A binder for this site faces a mixed chemical problem. The surface includes a helix rich in arginine and lysine, a second helical stretch bearing aromatic side chains, and a nearby turn with acidic residues. Charged groups and oily ones need different partners, and a single small fold has to present them all. The target is the TnsA endonuclease N-terminal domain-containing protein from a Candidatus Aenigmatarchaeota archaeon.

Target sequence: MRLLSANTKRKKNRTVIIRRKKAKRHKELIEELYNFEYKTPFTAIGLELETEKVVYRAKEPRMGKRRPDLLFVFEETKNTEEFKPYAASHDYSFLVVEIKTTPFMLYKSDKQLKEAVLWLKKYWPEFLKNQLNGYVNGFKRLWLWPLVFYKDEIGWPCVKFPSWCSEKMLLAERKY

The starting design is a 64-residue minibinder with three helices: MYEKIDSSNLSEEDKRELKRMWRKLEEVAGPGEEPSPKNEEEEDEIAELYWDFVAKVKKIRESS

A model of the two together, with the target as the first chain:
Amino acid sequence: MRLLSANTKRKKNRTVIIRRKKAKRHKELIEELYNFEYKTPFTAIGLELETEKVVYRAKEPRMGKRRPDLLFVFEETKNTEEFKPYAASHDYSFLVVEIKTTPFMLYKSDKQLKEAVLWLKKYWPEFLKNQLNGYVNGFKRLWLWPLVFYKDEIGWPCVKFPSWCSEKMLLAERKY
Amino acid sequence: MYEKIDSSNLSEEDKRELKRMWRKLEEVAGPGEEPSPKNEEEEDEIAELYWDFVAKVKKIRESS
Repeated sequence: MRLLSANTKRKKNRTVIIRRKKAKRHKELIEELYNFEYKTPFTAIGLELETEKVVYRAKEPRMGKRRPDLLFVFEETKNTEEFKPYAASHDYSFLVVEIKTTPFMLYKSDKQLKEAVLWLKKYWPEFLKNQLNGYVNGFKRLWLWPLVFYKDEIGWPCVKFPSWCSEKMLLAERKY
Repeated sequence: MYEKIDSSNLSEEDKRELKRMWRKLEEVAGPGEEPSPKNEEEEDEIAELYWDFVAKVKKIRESS
């Protein structure tokens, strides 16, 4: 025999509806960013991104025990103050994105991103081989930016960096 | 928030409705922009009320 009152059953049904709406909104934000409807994450790291520089993108990539919402991998063009025909950079940057449906409690993404980033710092060779197979073949340096993407109260795209990360991180460097 | 609504060029009816919705959010989240939900149900309710507000702002803009 069920012991739940009509009010309790109504509360549970509303909770399910709310969670479904939240999941739908989250998926919509993933799709919007995956399809470059907003360039805010790229401009936040100082890039005027042309989409052709993105060599790889993925929804929910596995990074150890975590699945951040999005990964973008792009080739950075090295700016040099002297022109040298061979001086082009083979740097790549990983942009690891967590998406939040509200601007509240953004600190919860800090731990998730930290665990994913620590895994990448340790296992980037496996990650390149297994998930980026063939997309990053030659590099001098691999860089990483973790960030949180959300929309504010009037729908404007915003970015927040994790509290533990104030600058891009070096994942790997090949010495020659 | 209430100052932002008041200084907008919206109708008085729209301003009243947006303030009502934000006040409802504050009843659950506490005043200000740093809510401290006690459990997942409060967190979900805050998110729903927030998205209701955002959706209303979008509707008002689209009907103007």

Every structure and binding effect described here is computed, and none is measured. Each trial edits the binder and is compared with the template, the best design so far. The first template is the starting design, which has no reliably predicted position on the target.

## Trial 1

Problem: E43->A, in helix 3: keep or toss, binding-wise?

Solution: Toss; predicted binding worsens. The edit trades a carboxylate for a methyl group. Losing an acid could hurt at such a basic site, but neither design docks reliably, so no contact confirms this.

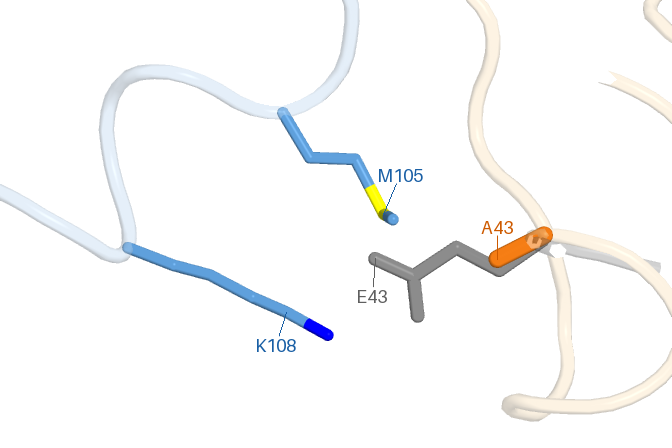
E43->A near target M105 and K108, with the old side chain in gray, the new one in orange and target residues in blue. Dashes in these pictures mark polar contacts in a single prediction; the text follows the consensus of the predictions, so the two can differ.

## Trial 2

Problem: Would you expect L25->I in helix 2, with E41->K, E48->L and Y50->F in helix 3, to help this binder engage the target?

Solution: No, predicted engagement seems unaffected, and the template stays. The set reshapes a hydrophobic side chain and removes two acids and a hydroxyl. The binder's placement remains uncertain, and opposing effects could cancel.

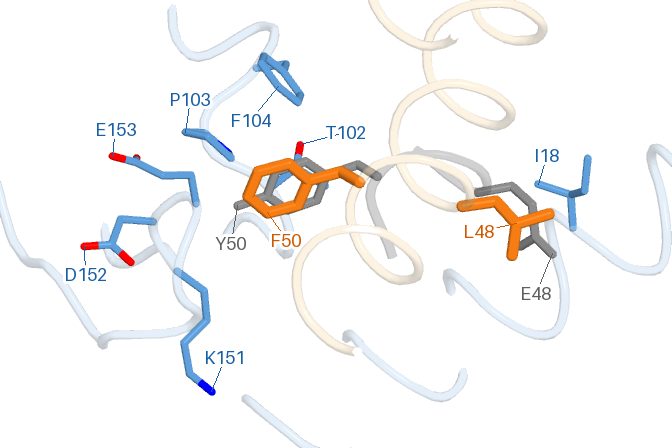
Y50->F and E48->L, with target I18, P103, F104 and E153.

## Trial 3

Problem: Is E43->L, in helix 3, a neutral change as far as binding goes?

Solution: Yes, about neutral in the prediction, so it is not adopted. Leucine removes the same charge as alanine does, so charge alone cannot explain trial 1. Its bulk may compensate, though there is no dependable complex to check.

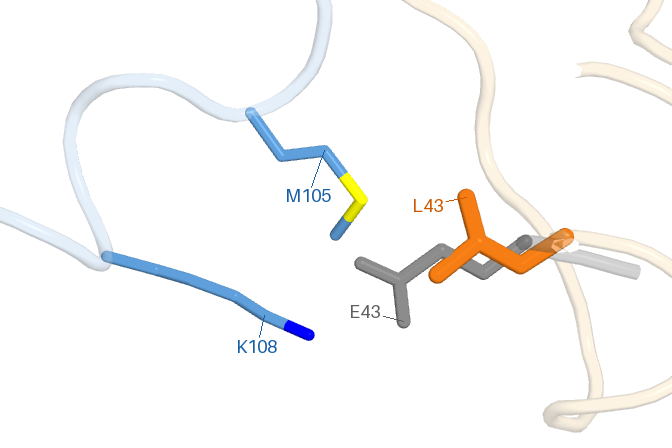
E43->L, with target M105 and K108.

## Trial 4

Problem: E33->V in a loop, with D44->K, W51->E and R61->L in helix 3: keep or toss?

Solution: Toss; modelled binding worsens. Reversing a charge or replacing a large aromatic with an acid could each be costly, but with no settled binding mode the blame cannot be assigned.

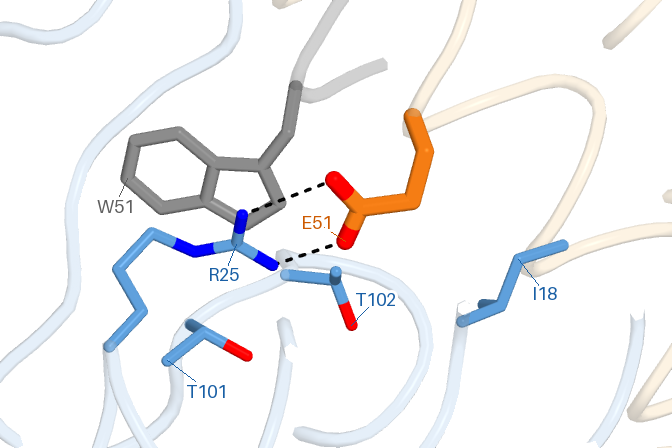
W51->E, with target I18, R25, T101 and T102.

## Trial 5

Problem: Would you expect K4->R in helix 1, P37->R in a loop and Y50->R in helix 3 to help engagement?

Solution: No, they are predicted to hinder it, and are dropped. The added positive charge may suit this basic surface poorly, and two rings are lost. No trustworthy contacts distinguish these explanations.

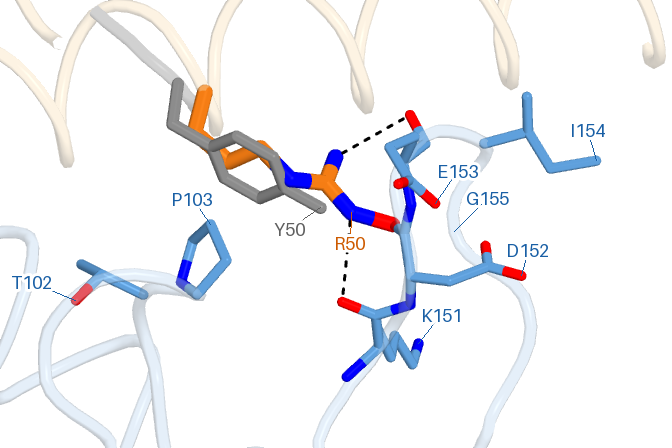
Y50->R, with target T102, P103, D152 and E153.

## Trial 6

Problem: Is V54->N, in helix 3, neutral for binding?

Solution: Yes, the prediction hardly moves, and valine stays. Swapping a branched hydrophobic side chain for a small amide leaves the binder's position unresolved.

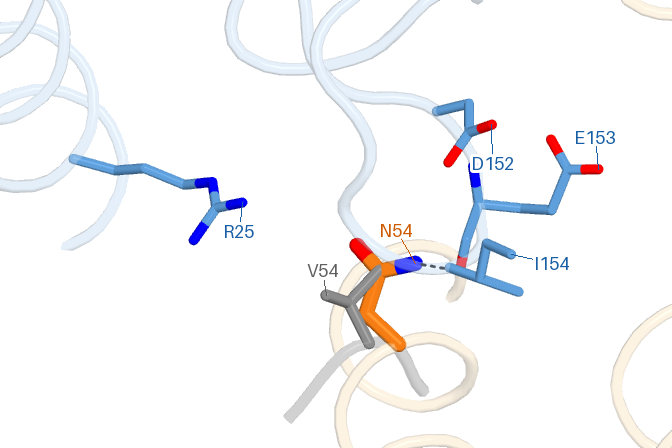
V54->N, with target R25, D152, E153 and I154.

## Trial 7

Problem: P35->Y in a loop, with E40->Q and V54->Y in helix 3: keep or toss?

Solution: Toss; computed binding weakens. The set adds bulky rings, removes a proline's backbone constraint and neutralizes an acid. Without a credible docked structure, the cause stays open.

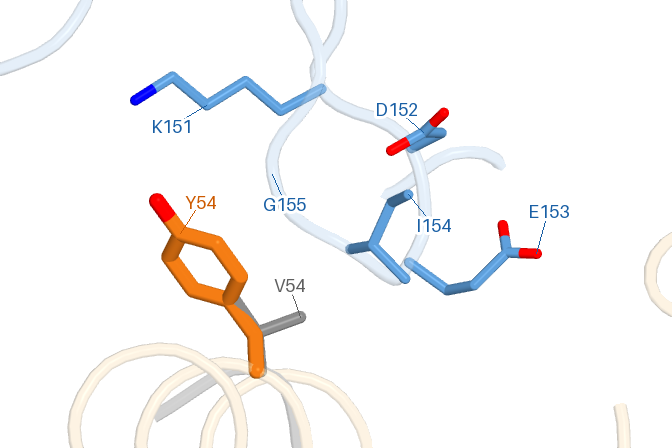
V54->Y, with target K151, E153 and I154.

## Trial 8

Problem: Would you expect A47->N, in helix 3, to help the binder engage?

Solution: No, modelled engagement seems unchanged, and alanine is retained. Asparagine offers hydrogen bonds but is less favorable in a helix, and no definite interface emerges.

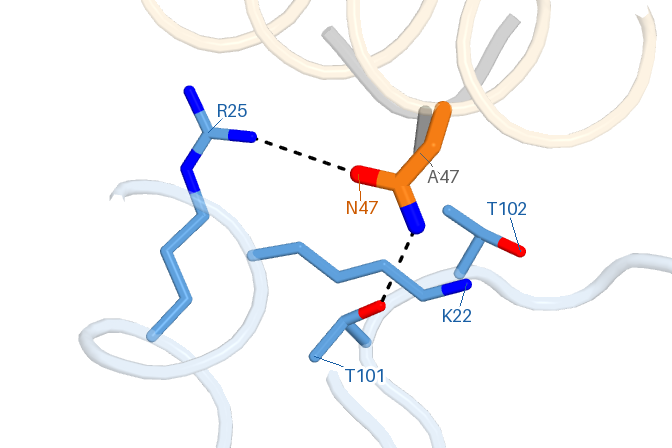
A47->N, with target K22, R25, T101 and T102.

## Trial 9

Problem: Is E45->D, in helix 3, a neutral change?

Solution: Yes, predicted binding is about the same, so the template stands. The acid shortens by a methylene and keeps its charge, while docking stays ambiguous.

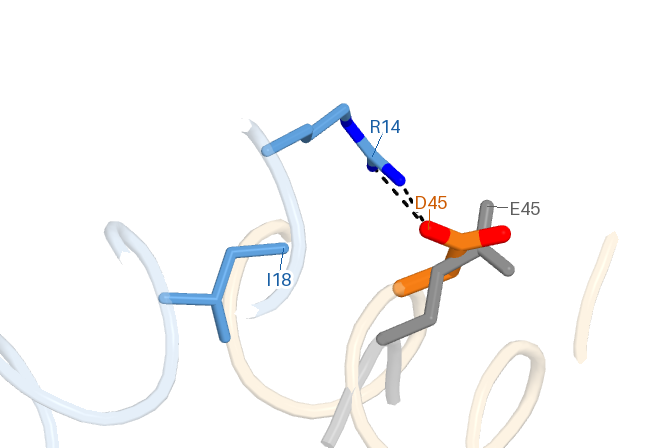
E45->D, with target R14 and I18.

## Trial 10

Problem: E40->R, E43->W, Y50->P and V54->I, all in helix 3: keep or toss?

Solution: Toss; predicted binding worsens. Proline lacks the backbone NH that a helix needs, and two acids disappear as well. Either could matter, but neither design is placed well enough to tell.

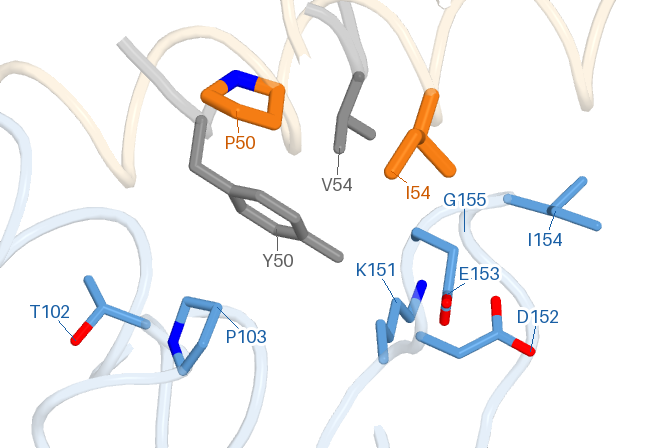
Y50->P and V54->I, with target T102, P103, E153 and I154.

## Trial 11

Problem: Would you expect S36->T in a loop, with V54->T and R61->L in helix 3, to help engagement?

Solution: Yes, they are predicted to help, and all three enter the template. The binder now settles into a defined position. Its T36 rests against target Y107 and its T54 against target E153, while L61 makes no lasting contact. Threonine offers both a methyl for packing and a hydroxyl suited to polar surroundings, though this trial cannot apportion the credit.

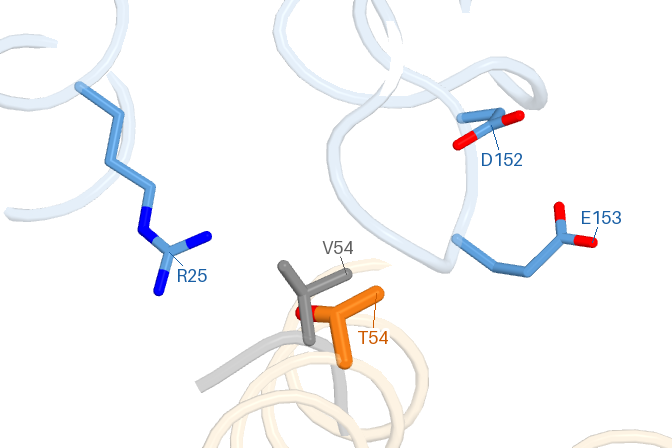
V54->T, with target R25, D152 and E153.

## Trial 12

Problem: Is E34->F, in the loop before helix 3, neutral as far as binding goes?

Solution: No, it is highly beneficial in the prediction, and joins the template. Binder E34 forms a salt bridge with target K160, whereas F34 lies against target P103 and F104. Covering these nonpolar rings probably gains more than an ion pair supplies. The improvement comes even though binder D44 loses its packing against target R19.

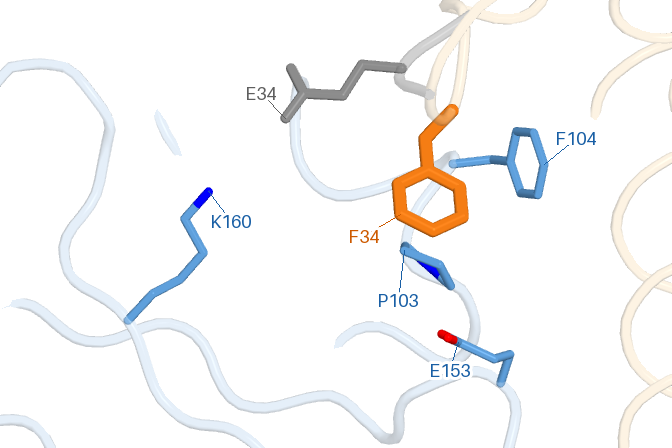
E34->F, with target P103, F104 and K160.

## Trial 13

Problem: K4->E, in helix 1: keep or toss?

Solution: Toss; modelled binding worsens. Binder K4 forms a salt bridge with target E153, and the edit puts a negative charge beside that acid instead. Attraction turning into repulsion is the likely cost. A new hydrogen bond from binder Y50 to the backbone of target K151 does not make up for it.

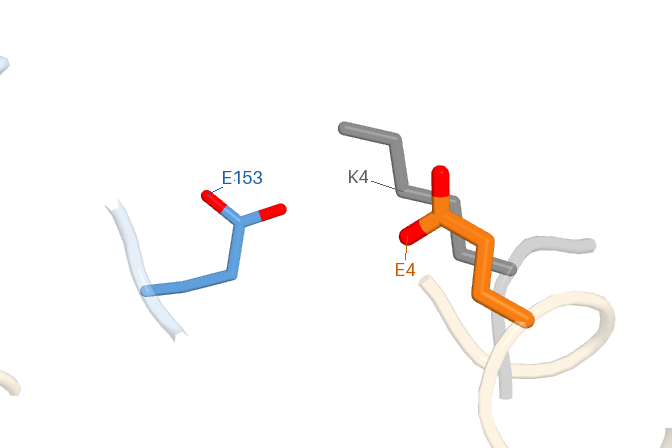
K4->E, with target E153.

## Trial 14

Problem: Would you expect the loop edit T36->S to help engagement?

Solution: No, it is predicted to hinder it severely, so threonine stays. Both side chains touch target Y107, so the contacts do not explain the size of the loss. Threonine's extra methyl may tighten the fit or steady the loop. This reversal isolates one edit from trial 11 and shows that it matters in the present template.

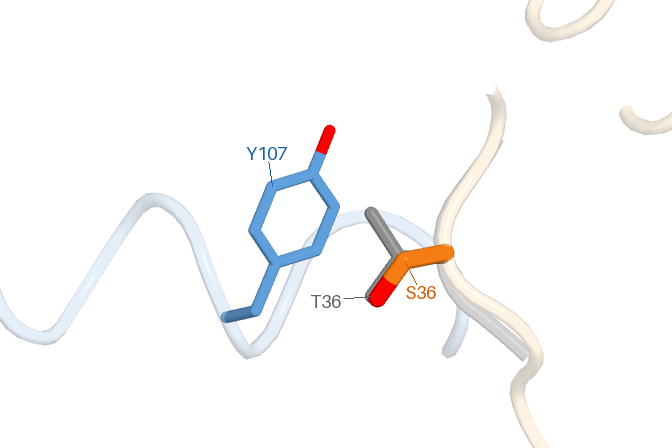
T36->S, with target Y107.

## Trial 15

Problem: Is Y50->W, in helix 3, a neutral change?

Solution: No, it is computed to be beneficial, and is carried forward. Binder Y50 packs against target T102, P103, F104 and E153, and hydrogen-bonds to the backbone of target D152 and E153. W50 gives up those bonds but keeps the packing and extends it to D152. The broader ring seems worth more here than the hydrogen bonds.

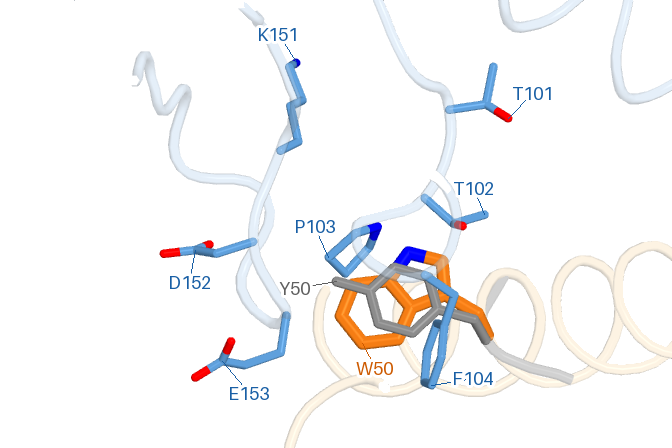
Y50->W, with target T102, P103, F104, D152 and E153.

## Trial 16

Problem: P37->V in the loop, with E40->R, E43->N and F53->L in helix 3: keep or toss?

Solution: Toss; predicted binding falls sharply, and the binder loses its defined position. In the template, P37 nestles against target F104 and Y107, and E40 pairs with target R19. Binder E43 forms salt bridges to target K22 and K108 and touches target M105, while binder F53 only grazes target E153. Losing ion pairs and loop packing together plausibly undoes the interface, but no single edit can be blamed.

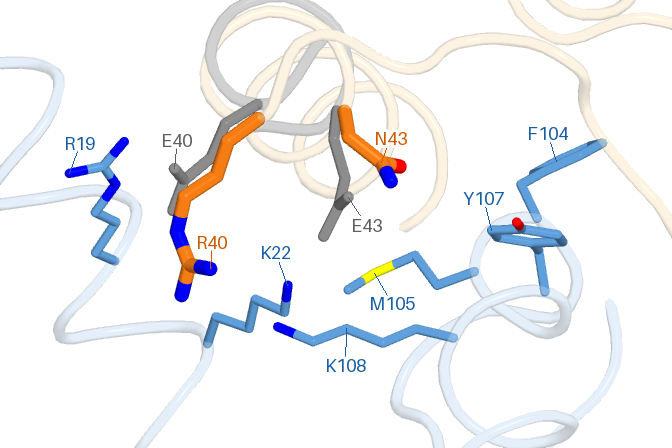
E43->N and E40->R, with target R19, K22, M105 and K108.

## Trial 17

Problem: Would you expect T54->H, in helix 3, to help engagement?

Solution: No, the model has it hindering engagement greatly, and it is rejected. Binder T54 sits against target E153. H54 meets target K151 and G155 instead, while binder W22 comes into contact with E153. The larger ring may force a less favorable fit around this turn.

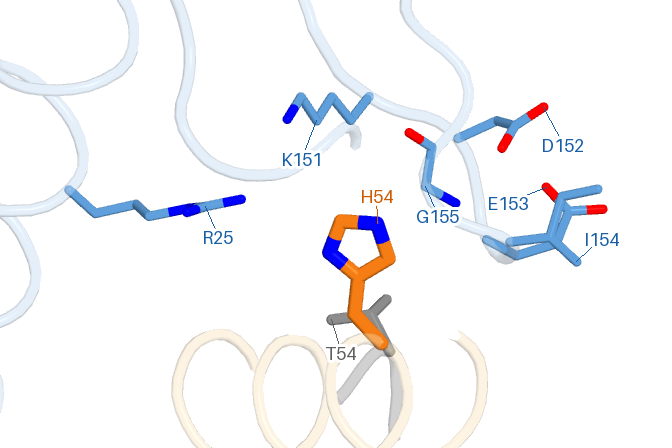
T54->H, with target K151, E153 and G155.

## Trial 18

Problem: Are D14->N and L25->I in helix 2, W51->F in helix 3 and S64->Q at the C-terminus neutral as a set?

Solution: No, they are beneficial in the prediction, and all are kept. Binder W51 packs against target K21, K22, R25 and T102 and hydrogen-bonds to the backbone of target T101. F51 keeps that packing and replaces the bond with a packing contact to T101, while binder A47 newly reaches target K22. Binder position 25 touches target F104 before and after, and positions 14 and 64 stay without persistent contacts. The smaller ring may let helix 3 sit closer, but no edit here is tested alone.

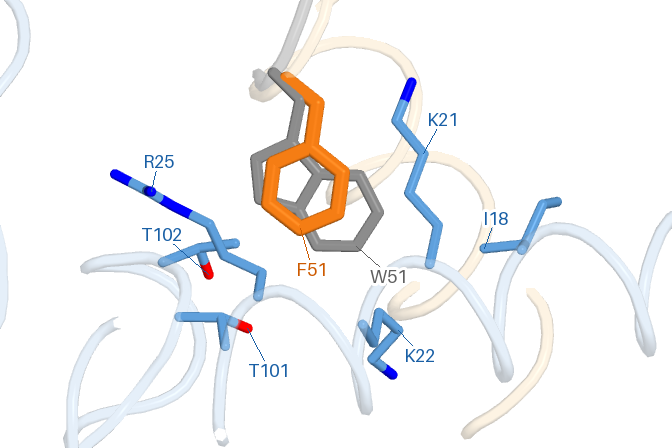
W51->F, with target K21, K22, R25, T101 and T102.

## What this target wants

The best design overall comes from trial 18: MYEKIDSSNLSEENKRELKRMWRKIEEVAGPGEFPTPKNEEEEDEIAELWFDFTAKVKKILESQ

It carries D14->N, L25->I, E34->F, S36->T, Y50->W, W51->F, V54->T, R61->L and S64->Q. Its interface is modelled with confidence, and its predicted binding is far better than that of the starting design.

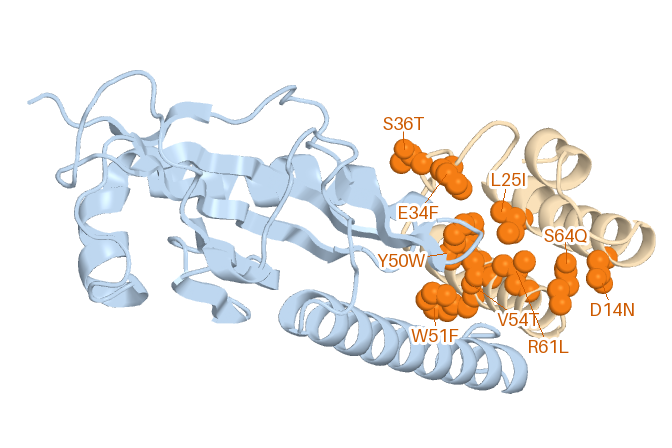
The final complex, with the target in pale blue, the binder in pale orange and side chains that differ from the start as orange spheres.

The predictions favor a nonpolar cradle around target F104, built from binder W22, I25, A29, F34, P35, P37, I46 and W50. Single edits support phenylalanine at 34 and tryptophan at 50, each of which wins despite giving up polar interactions. Beside the cradle, threonine at binder position 36 is strongly preferred to serine against target Y107.

Facing the target's basic residues, the modelled interface uses acids: binder E40 pairs with target R19, E43 with K22 and K108, D44 with R19 and K22, and E48 with R14. Binder F51 lies against target K21, K22 and R25, whose long side chains offer nonpolar surface. The individual value of these contacts is less certain, since they are not tested singly in a well-placed binder.

At target E153, the predictions favor a positive charge at binder position 4 and a compact threonine at 54. They argue against an acid at 4, histidine at 54, serine at 36, and changing the loop's P37 together with the acids that open helix 3.